# A helical minibinder against YdaF

The starting design was an 81-residue minibinder that rested its third and fourth helices against the putative ribosomal N-acetyltransferase YdaF. All structures and binding effects described here were computed, not measured.

Target sequence: MSIHATPADAMRPTLLGNSVELHPLERHHAQALVAAAADGELWNLKVTVVPNADTVDAYIDRALKGRDEGTVIPFVIVSTATGKVVGHTRFWKVDRANRKLEIGHTWVSASAQRSGINTEAKSLLLTYAFETMQCVRVQFTTDELNEKSRAAILRIGAKQEGIVRHERIMPDGRKRNSVRFSIIDDEWPDVKAALSERLARGVAG

Starting binder sequence: SLVASLTPEERARLERLARRASPELREELEEMIREAARAEDPLVALISMLFRLRQGGEPSEEDREILFEYRKVVRDAYARR

Here is the predicted structure of the unmutated complex.
């Protein structure tokens, strides 16, 4: 599988996989994102912020402002089987001086969660970050209570670095502890090999 | 180049699909081909532009089917690499 980005805009790469495509987020994706989030009414989740019809414009505005500032590279997740937007993910906290970033703000339509789309999306993002952007560190941060996200990050091969106590206050007032994970450049070749094997075996069906 | 990235059979299939398209869609597809031919990676550029086209207005049912098949030909060519 080859991963390519257009040379026209380093803040708008397109990453192509077998079951998933990551296209630059644009404002006209608002309706498609709402439709994707409606699959499972994901805006009702307590541990993940997912937009709905009322919040999607502001959600996109913040992401695109981050892109204009050079700190966020936001994507829509597209299923190759249907050609439909099935979610969102992004690079953020992009720090080119220290060659590091975070992968996050990831959500996938409920019906697409049973496929290998999320795993392949992470593979594409990690490959781009380490091999094209020459990152030395990629991190993930998720709610301590988000057992699903924590398990998925560990399965990718990331190492837990610790718990950031009371990292943020959630909309319902809960003081959130966040778990921080990372992969470093020394580890990437082994992580890539393991992910490639998983994708060939476990998620191709 | 885009020509080098597609087999003669793939090129012929894309041409047949474009001829079936409405005049408006055909013009869009032709412009995409010219633009993609100038890109560093023509197939990635074409896939990206096809996705953006699909996000636009409401094409006729026939144009929608043509776009879907057109995209499949380009995706299959990309996968062959």
């Amino acid at each position: 599988m080859s991963i390519h980005a257009t040379p026209a805009d380093a803040m708008r790469p397109t990453l192509l996989g077998n079951s998933v495509e990551l296209h630059p987020l644009e404002r006209h994706h608002a309706q498609a994102l709402v439709a994707a989030a409606a699959d499972g009414e994901l805006w009702n989740l307590k541990v993940t912020v997912v937009p709905n019809a009322d919040t999607v414009d502001a959600y996109i505005d913040r992401a695109l402002k981050g892109r204009d500032e050079g700190t966020v590279i936001p994507f829509v997740i597209v299923s190759t089987a249907t050609g439909k937007v099935v979610g969102h993910t992004r690079f953020w906290k992009v720090d080119r001086a220290n060659r590091k970033l975070e992968i996050g703000h990831t959500w996938v339509s409920a019906s697409a969660q049973r496929s290998g789309i999320n795993t392949e999306a992470k593979s594409l993002l990690l490959t781009y970050a380490f091999e094209t952007m020459q990152c030395v560190r990629v991190q993930f941060t998720t709610d301590e209570l988000n057992e699903k996200s924590r398990a998925a990050i560990l399965r990718i091969g990331a190492k837990q670095e610790g718990i950031v106590r009371h990292e943020r206050i959630m909309p319902d007032g809960r003081k959130r502890n966040s778990v921080r994970f990372s992969i470093i450049d020394d580890e990437w070749p082994d992580v890539k090999a393991a992910l490639s094997e998983r994708l060939a075996r476990g998620v191709a069906g | 180049s885009l020509v080098a990235s597609l087999t003669p059979e793939e090129r012929a299939r894309l041409e047949r699909l474009a001829r079936r398209a409405s005049p408006e869609l055909r013009e869009e597809l032709e412009e995409m081909i010219r633009e993609a031919a100038r890109a560093e990676d023509p197939l990635v550029a074409l896939i990206s532009m096809l996705f953006r086209l699909r996000q636009g207005g409401e094409p006729s049912e026939e144009d929608r089917e043509i776009l879907f098949e057109y995209r499949k030909v380009v995706r299959d060519a990309y996968a062959r690499r």

On helix 3, F51 lay among the target's H23, H29, V76, V78 and V85. V44 and I47 touched target L16, S48 hydrogen-bonded to target T14, R54 bonded to the backbone of target T82 and G83, and Q55 met target H28. From helix 4, R71 and R75 formed salt bridges with target E21, R75 also bonded to the target backbone at G17, and Y78 leaned on target L16.

Each design was built from, and compared with, the best so far, called the template.

## Helix 3 and the target's histidines

Carrying E40P + S48V + R71K, the binder was predicted to interact more weakly than the template. No reliable pose emerged. Valine could not keep serine's hydrogen bond to target T14, and the shorter lysine may have reached target E21 less well. E40 had made no lasting contact.

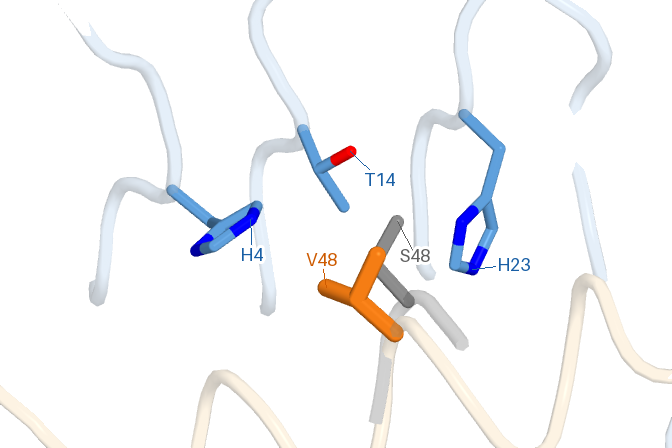
S48V near target H4, T14 and H23, with the old side chain gray, the new one orange and target residues blue. In every panel, a dashed line is a polar contact in that particular model; the description keeps to bonds found in a majority of the models.

The Q55H mutant looked like a large step backward in the predictions. Glutamine had rested against target H28, and the rigid ring may have fitted poorly in these surroundings, but the complex was too uncertain to tell.

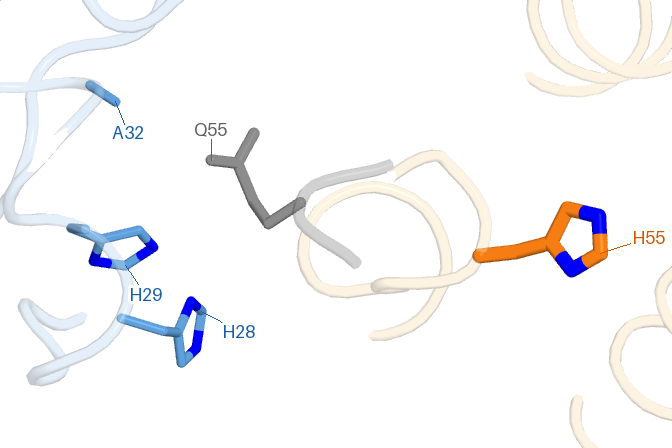
Q55H, overlaid on the earlier pose, near target H28, H29 and A32.

F51Y + R75K + Y78F probably left the binder holding far less tightly, and its modelled placement was unreliable. These conservative swaps added a hydroxyl among the target's histidines and valines, removed one beside target L16, and replaced the guanidinium that had linked target G17 and E21. Any could have been responsible.

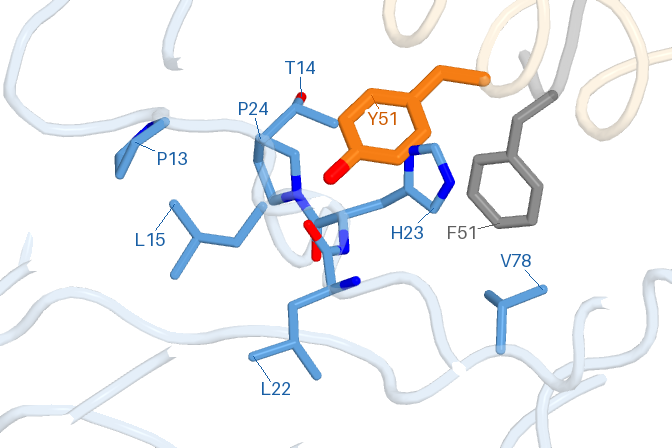
F51Y, overlaid on the earlier pose, near target L22, H23 and V78.

S5E + F51E + Q55H made predicted binding stronger, and this design became the template. E51 gave up phenylalanine's contacts with target V76 and V85, but stayed against H23 and V78 and hydrogen-bonded to H29. Binder H55 touched target H28 and H29, while E5 made no steady contact. Since Q55H alone had fared badly, its effect evidently depended on context. Perhaps the carboxylate at 51 suited this histidine-rich patch and helped accommodate another imidazole.

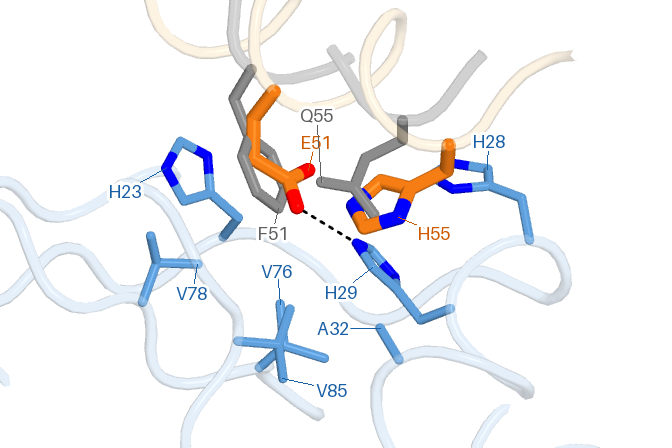
F51E and Q55H near target H23, H28, H29 and V78.

The I47T + S48V + E51D variant bound worse, according to the modelling. T47 still touched target L16, and V48 met target T14, which serine had only grazed in this template. The shorter D51 kept the bond to target H29 but lost V78. Reduced reach at 51 and less nonpolar surface at 47 were both plausible costs.

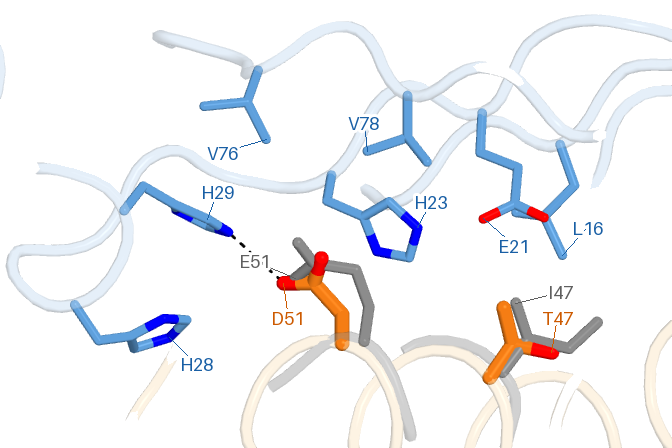
E51D and I47T near target L16, H23, H29 and V78.

The R52K + R54H variant roughly kept its predicted affinity, and the template stayed. K52 only brushed target H28, and H54 lost arginine's bond to the backbone of target G83. Binder H55 took over that bond, leaving target H28 and H29 for K84 and V85, while E51 lost touch with target V78. The rearrangement may have offset the losses.

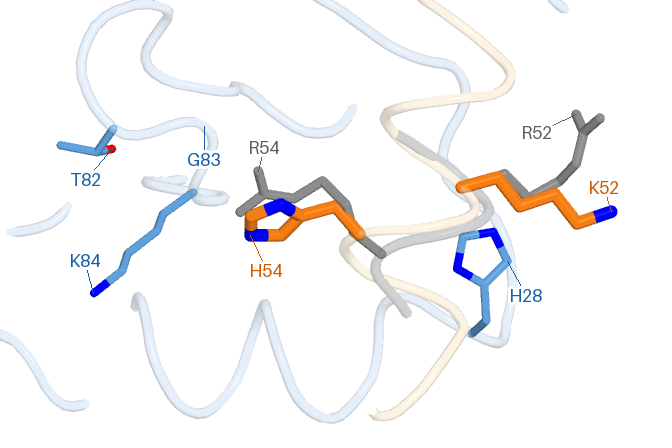
R54H and R52K near target H28, T82, G83 and K84.

## The strand surface around target L16

Carrying S48E + E51V + R75K, the binder formed a far weaker predicted interaction and found no dependable position. Valine could not hydrogen-bond to target H29, lysine again replaced the arginine spanning target G17 and E21, and E48 introduced a charge near target T14. Their separate costs remained unknown.

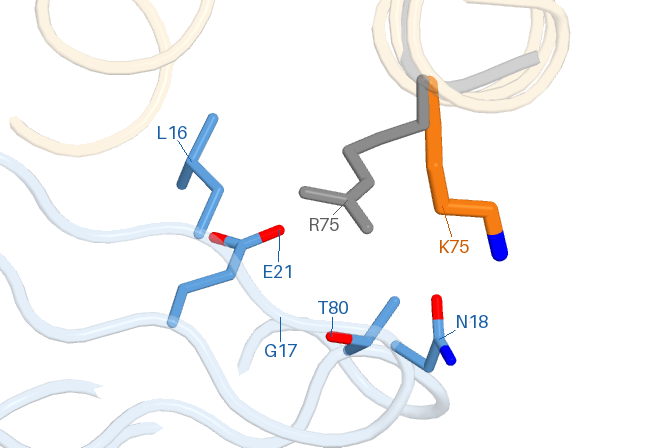
R75K, overlaid on the earlier pose, near target L16, G17 and E21.

The I47L + L67A mutant looked like a major setback in the calculations, with no trustworthy pose. Leucine changed the branching of a side chain that had lain against target L16. L67 had no steady target contact, so trimming it may instead have disturbed the binder's own core.

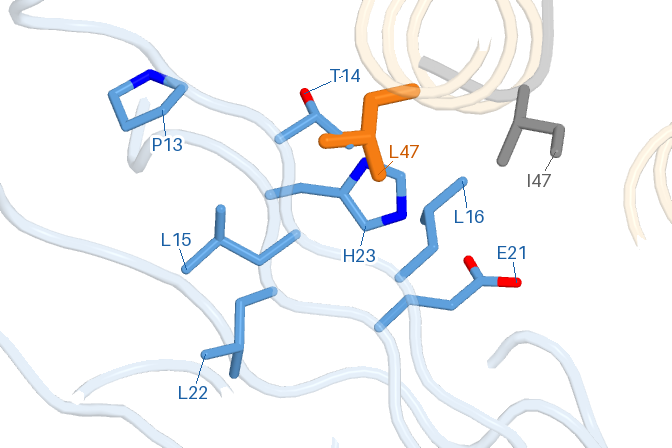
I47L, overlaid on the earlier pose, near target T14, L16 and H23.

## The periphery and helix 4

P59L + D76A probably tightened binding, as modelled, and both swaps entered the template. Neither position engaged the target before or after, so contacts did not explain the gain. Alanine's preference for helices may have steadied helix 4.

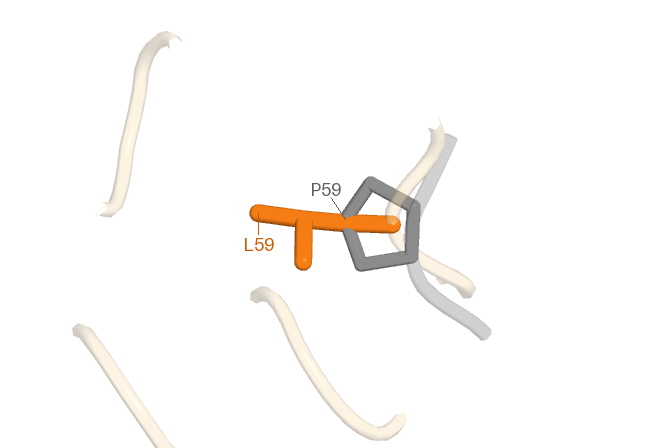
P59L, with no target residue close enough to be drawn.

E27R + R71Y strengthened predicted binding and was also carried forward. R71 had formed a salt bridge with target E21 and bonded to the backbone of target S79 and T80. Tyrosine instead lay against E21 and hydrogen-bonded to it, suggesting that a positive charge was dispensable here. Binder F68 gained contact with target G83, and H55 with target V85, while V44 left target T14 and H55 left target H28. R27 made no steady contact, although its changed charge could have contributed.

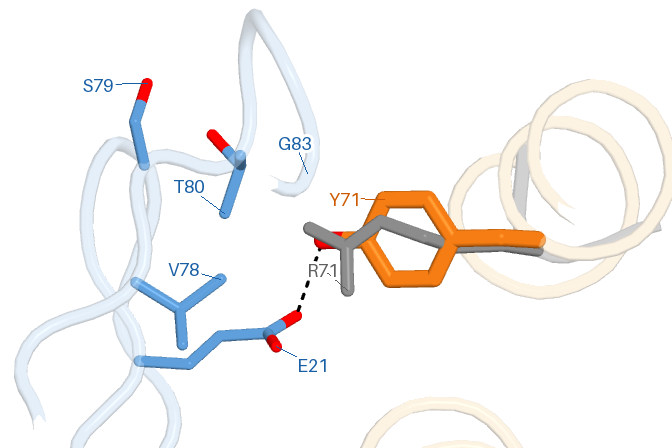
R71Y near target E21, S79, T80 and G83.

## The central face of helix 3

The I47E + E51Y variant was expected to bind far worse, and its placement was unresolved. Glutamate brought a charge to a position facing the nonpolar target L16, while a bulky ring replaced the carboxylate bonded to target H29. Both were plausible mismatches.

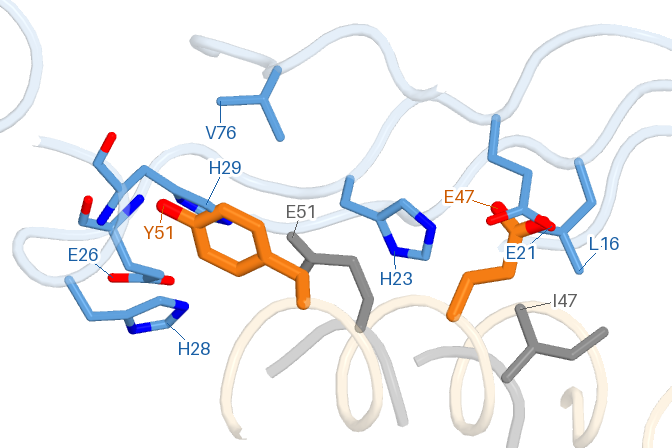
E51Y and I47E, overlaid on the earlier pose, near target L16, H23 and H29.

The I47T + H55I + Y71K variant lost much of its predicted affinity and yielded no credible pose. Isoleucine could not reproduce the bond H55 then made to the backbone of target G83. Lysine lacked the ring that had covered target E21, and threonine offered target L16 less hydrocarbon.

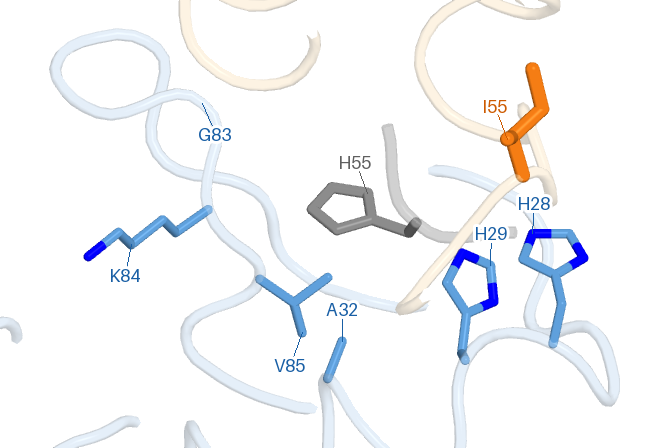
H55I, overlaid on the earlier pose, near target H29, G83 and V85.

Carrying S48Q alone, the binder formed a stronger predicted interaction and became the template. Serine had hydrogen-bonded to target T14 in the preceding template. Glutamine kept that bond and also laid its longer side chain against the threonine. Binder F68 and Y71 gained contacts with target A81 and T80, respectively, suggesting a snugger fit overall.

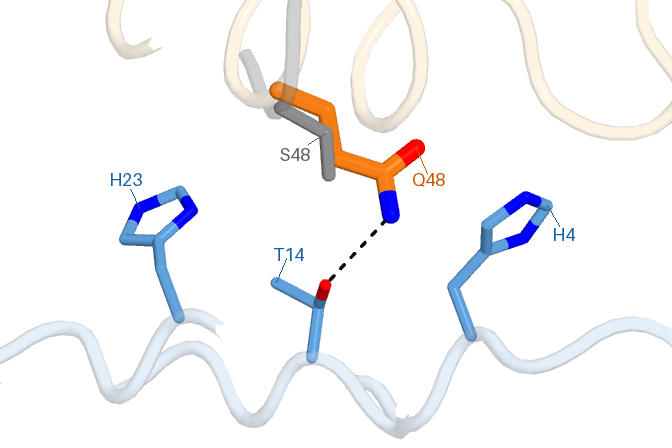
S48Q near target H4, T14 and H23.

The E51K + R52Q mutant looked like a steep decline in the predictions, which could not place it with confidence. Lysine reversed the charge beside target H23 and H29 and could not accept a hydrogen bond. Glutamine shortened the side chain that had reached target H28.

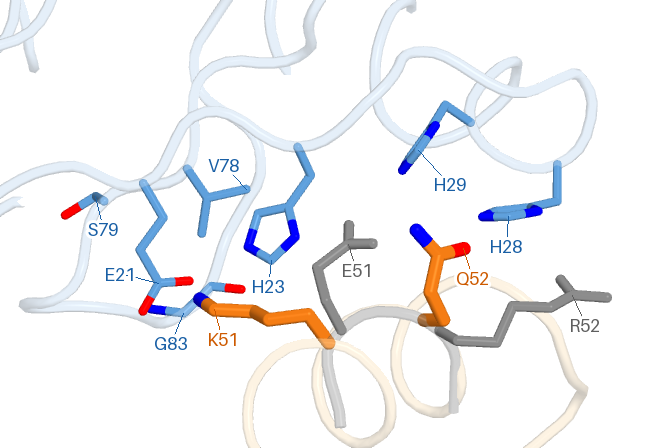
E51K and R52Q, overlaid on the earlier pose, near target H23, H28 and H29.

E51Q + R52M probably loosened binding, by the same calculations. Q51 stayed against target H23 but abandoned H29, touching V78 and bonding to the backbone of G83. M52 only skimmed target H28. Binder R75 pressed closer to target E21, while Y71 lost target T80. The result was consistent with a preference for glutamate at 51, although the swap at 52 could also have mattered.

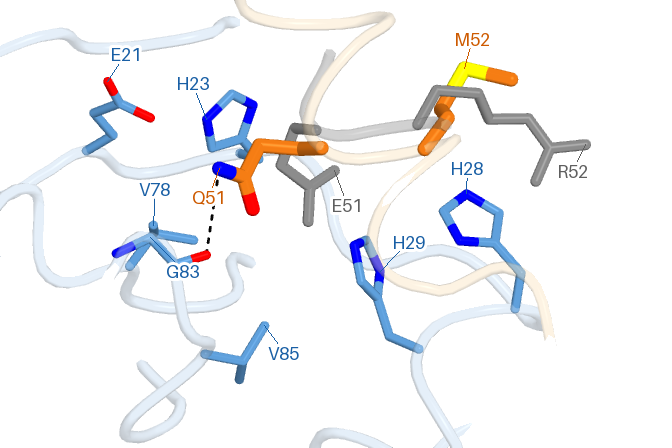
E51Q and R52M near target H23, H28, H29 and G83.

## What the YdaF surface favored

The best design carried S5E + E27R + S48Q + F51E + Q55H + P59L + R71Y + D76A. It was predicted to bind far better than the start, through a confidently modelled interface.

Final binder sequence: SLVAELTPEERARLERLARRASPELRRELEEMIREAARAEDPLVALIQMLERLRHGGELSEEDREILFEYYKVVRAAYARR

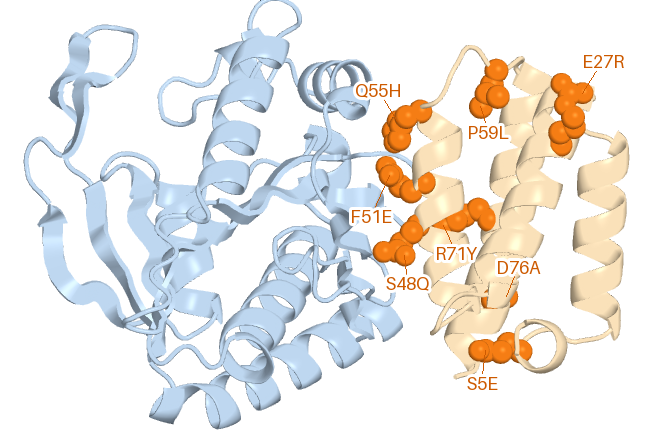
The final complex, with the target pale blue, the binder pale orange and side chains that differ from the start as orange spheres.

The predictions favored nonpolar contact with target L16, supplied by binder V44, I47 and Y78, the last also bonding to the backbone of target S2. Beside this patch, they favored glutamine at 48, which both touched and hydrogen-bonded to target T14. At the target's histidines, the preferred arrangement was binder E51 bonded to H29, with H55 alongside and R52 against H28. Target E21 was best served by a tyrosine at 71 and an arginine at 75. Binder R54 and F68 held the target loop around G83, though a design lacking R54 scored about as well.

The predictions disfavored histidine at 55 in the otherwise unchanged starting design. They also went against every design that replaced I47, put lysine at 71 or 75 or valine at 48, or replaced E51 with a shorter, neutral or positive side chain. Those swaps always came with others, so they stood as cautions without isolating any one cause.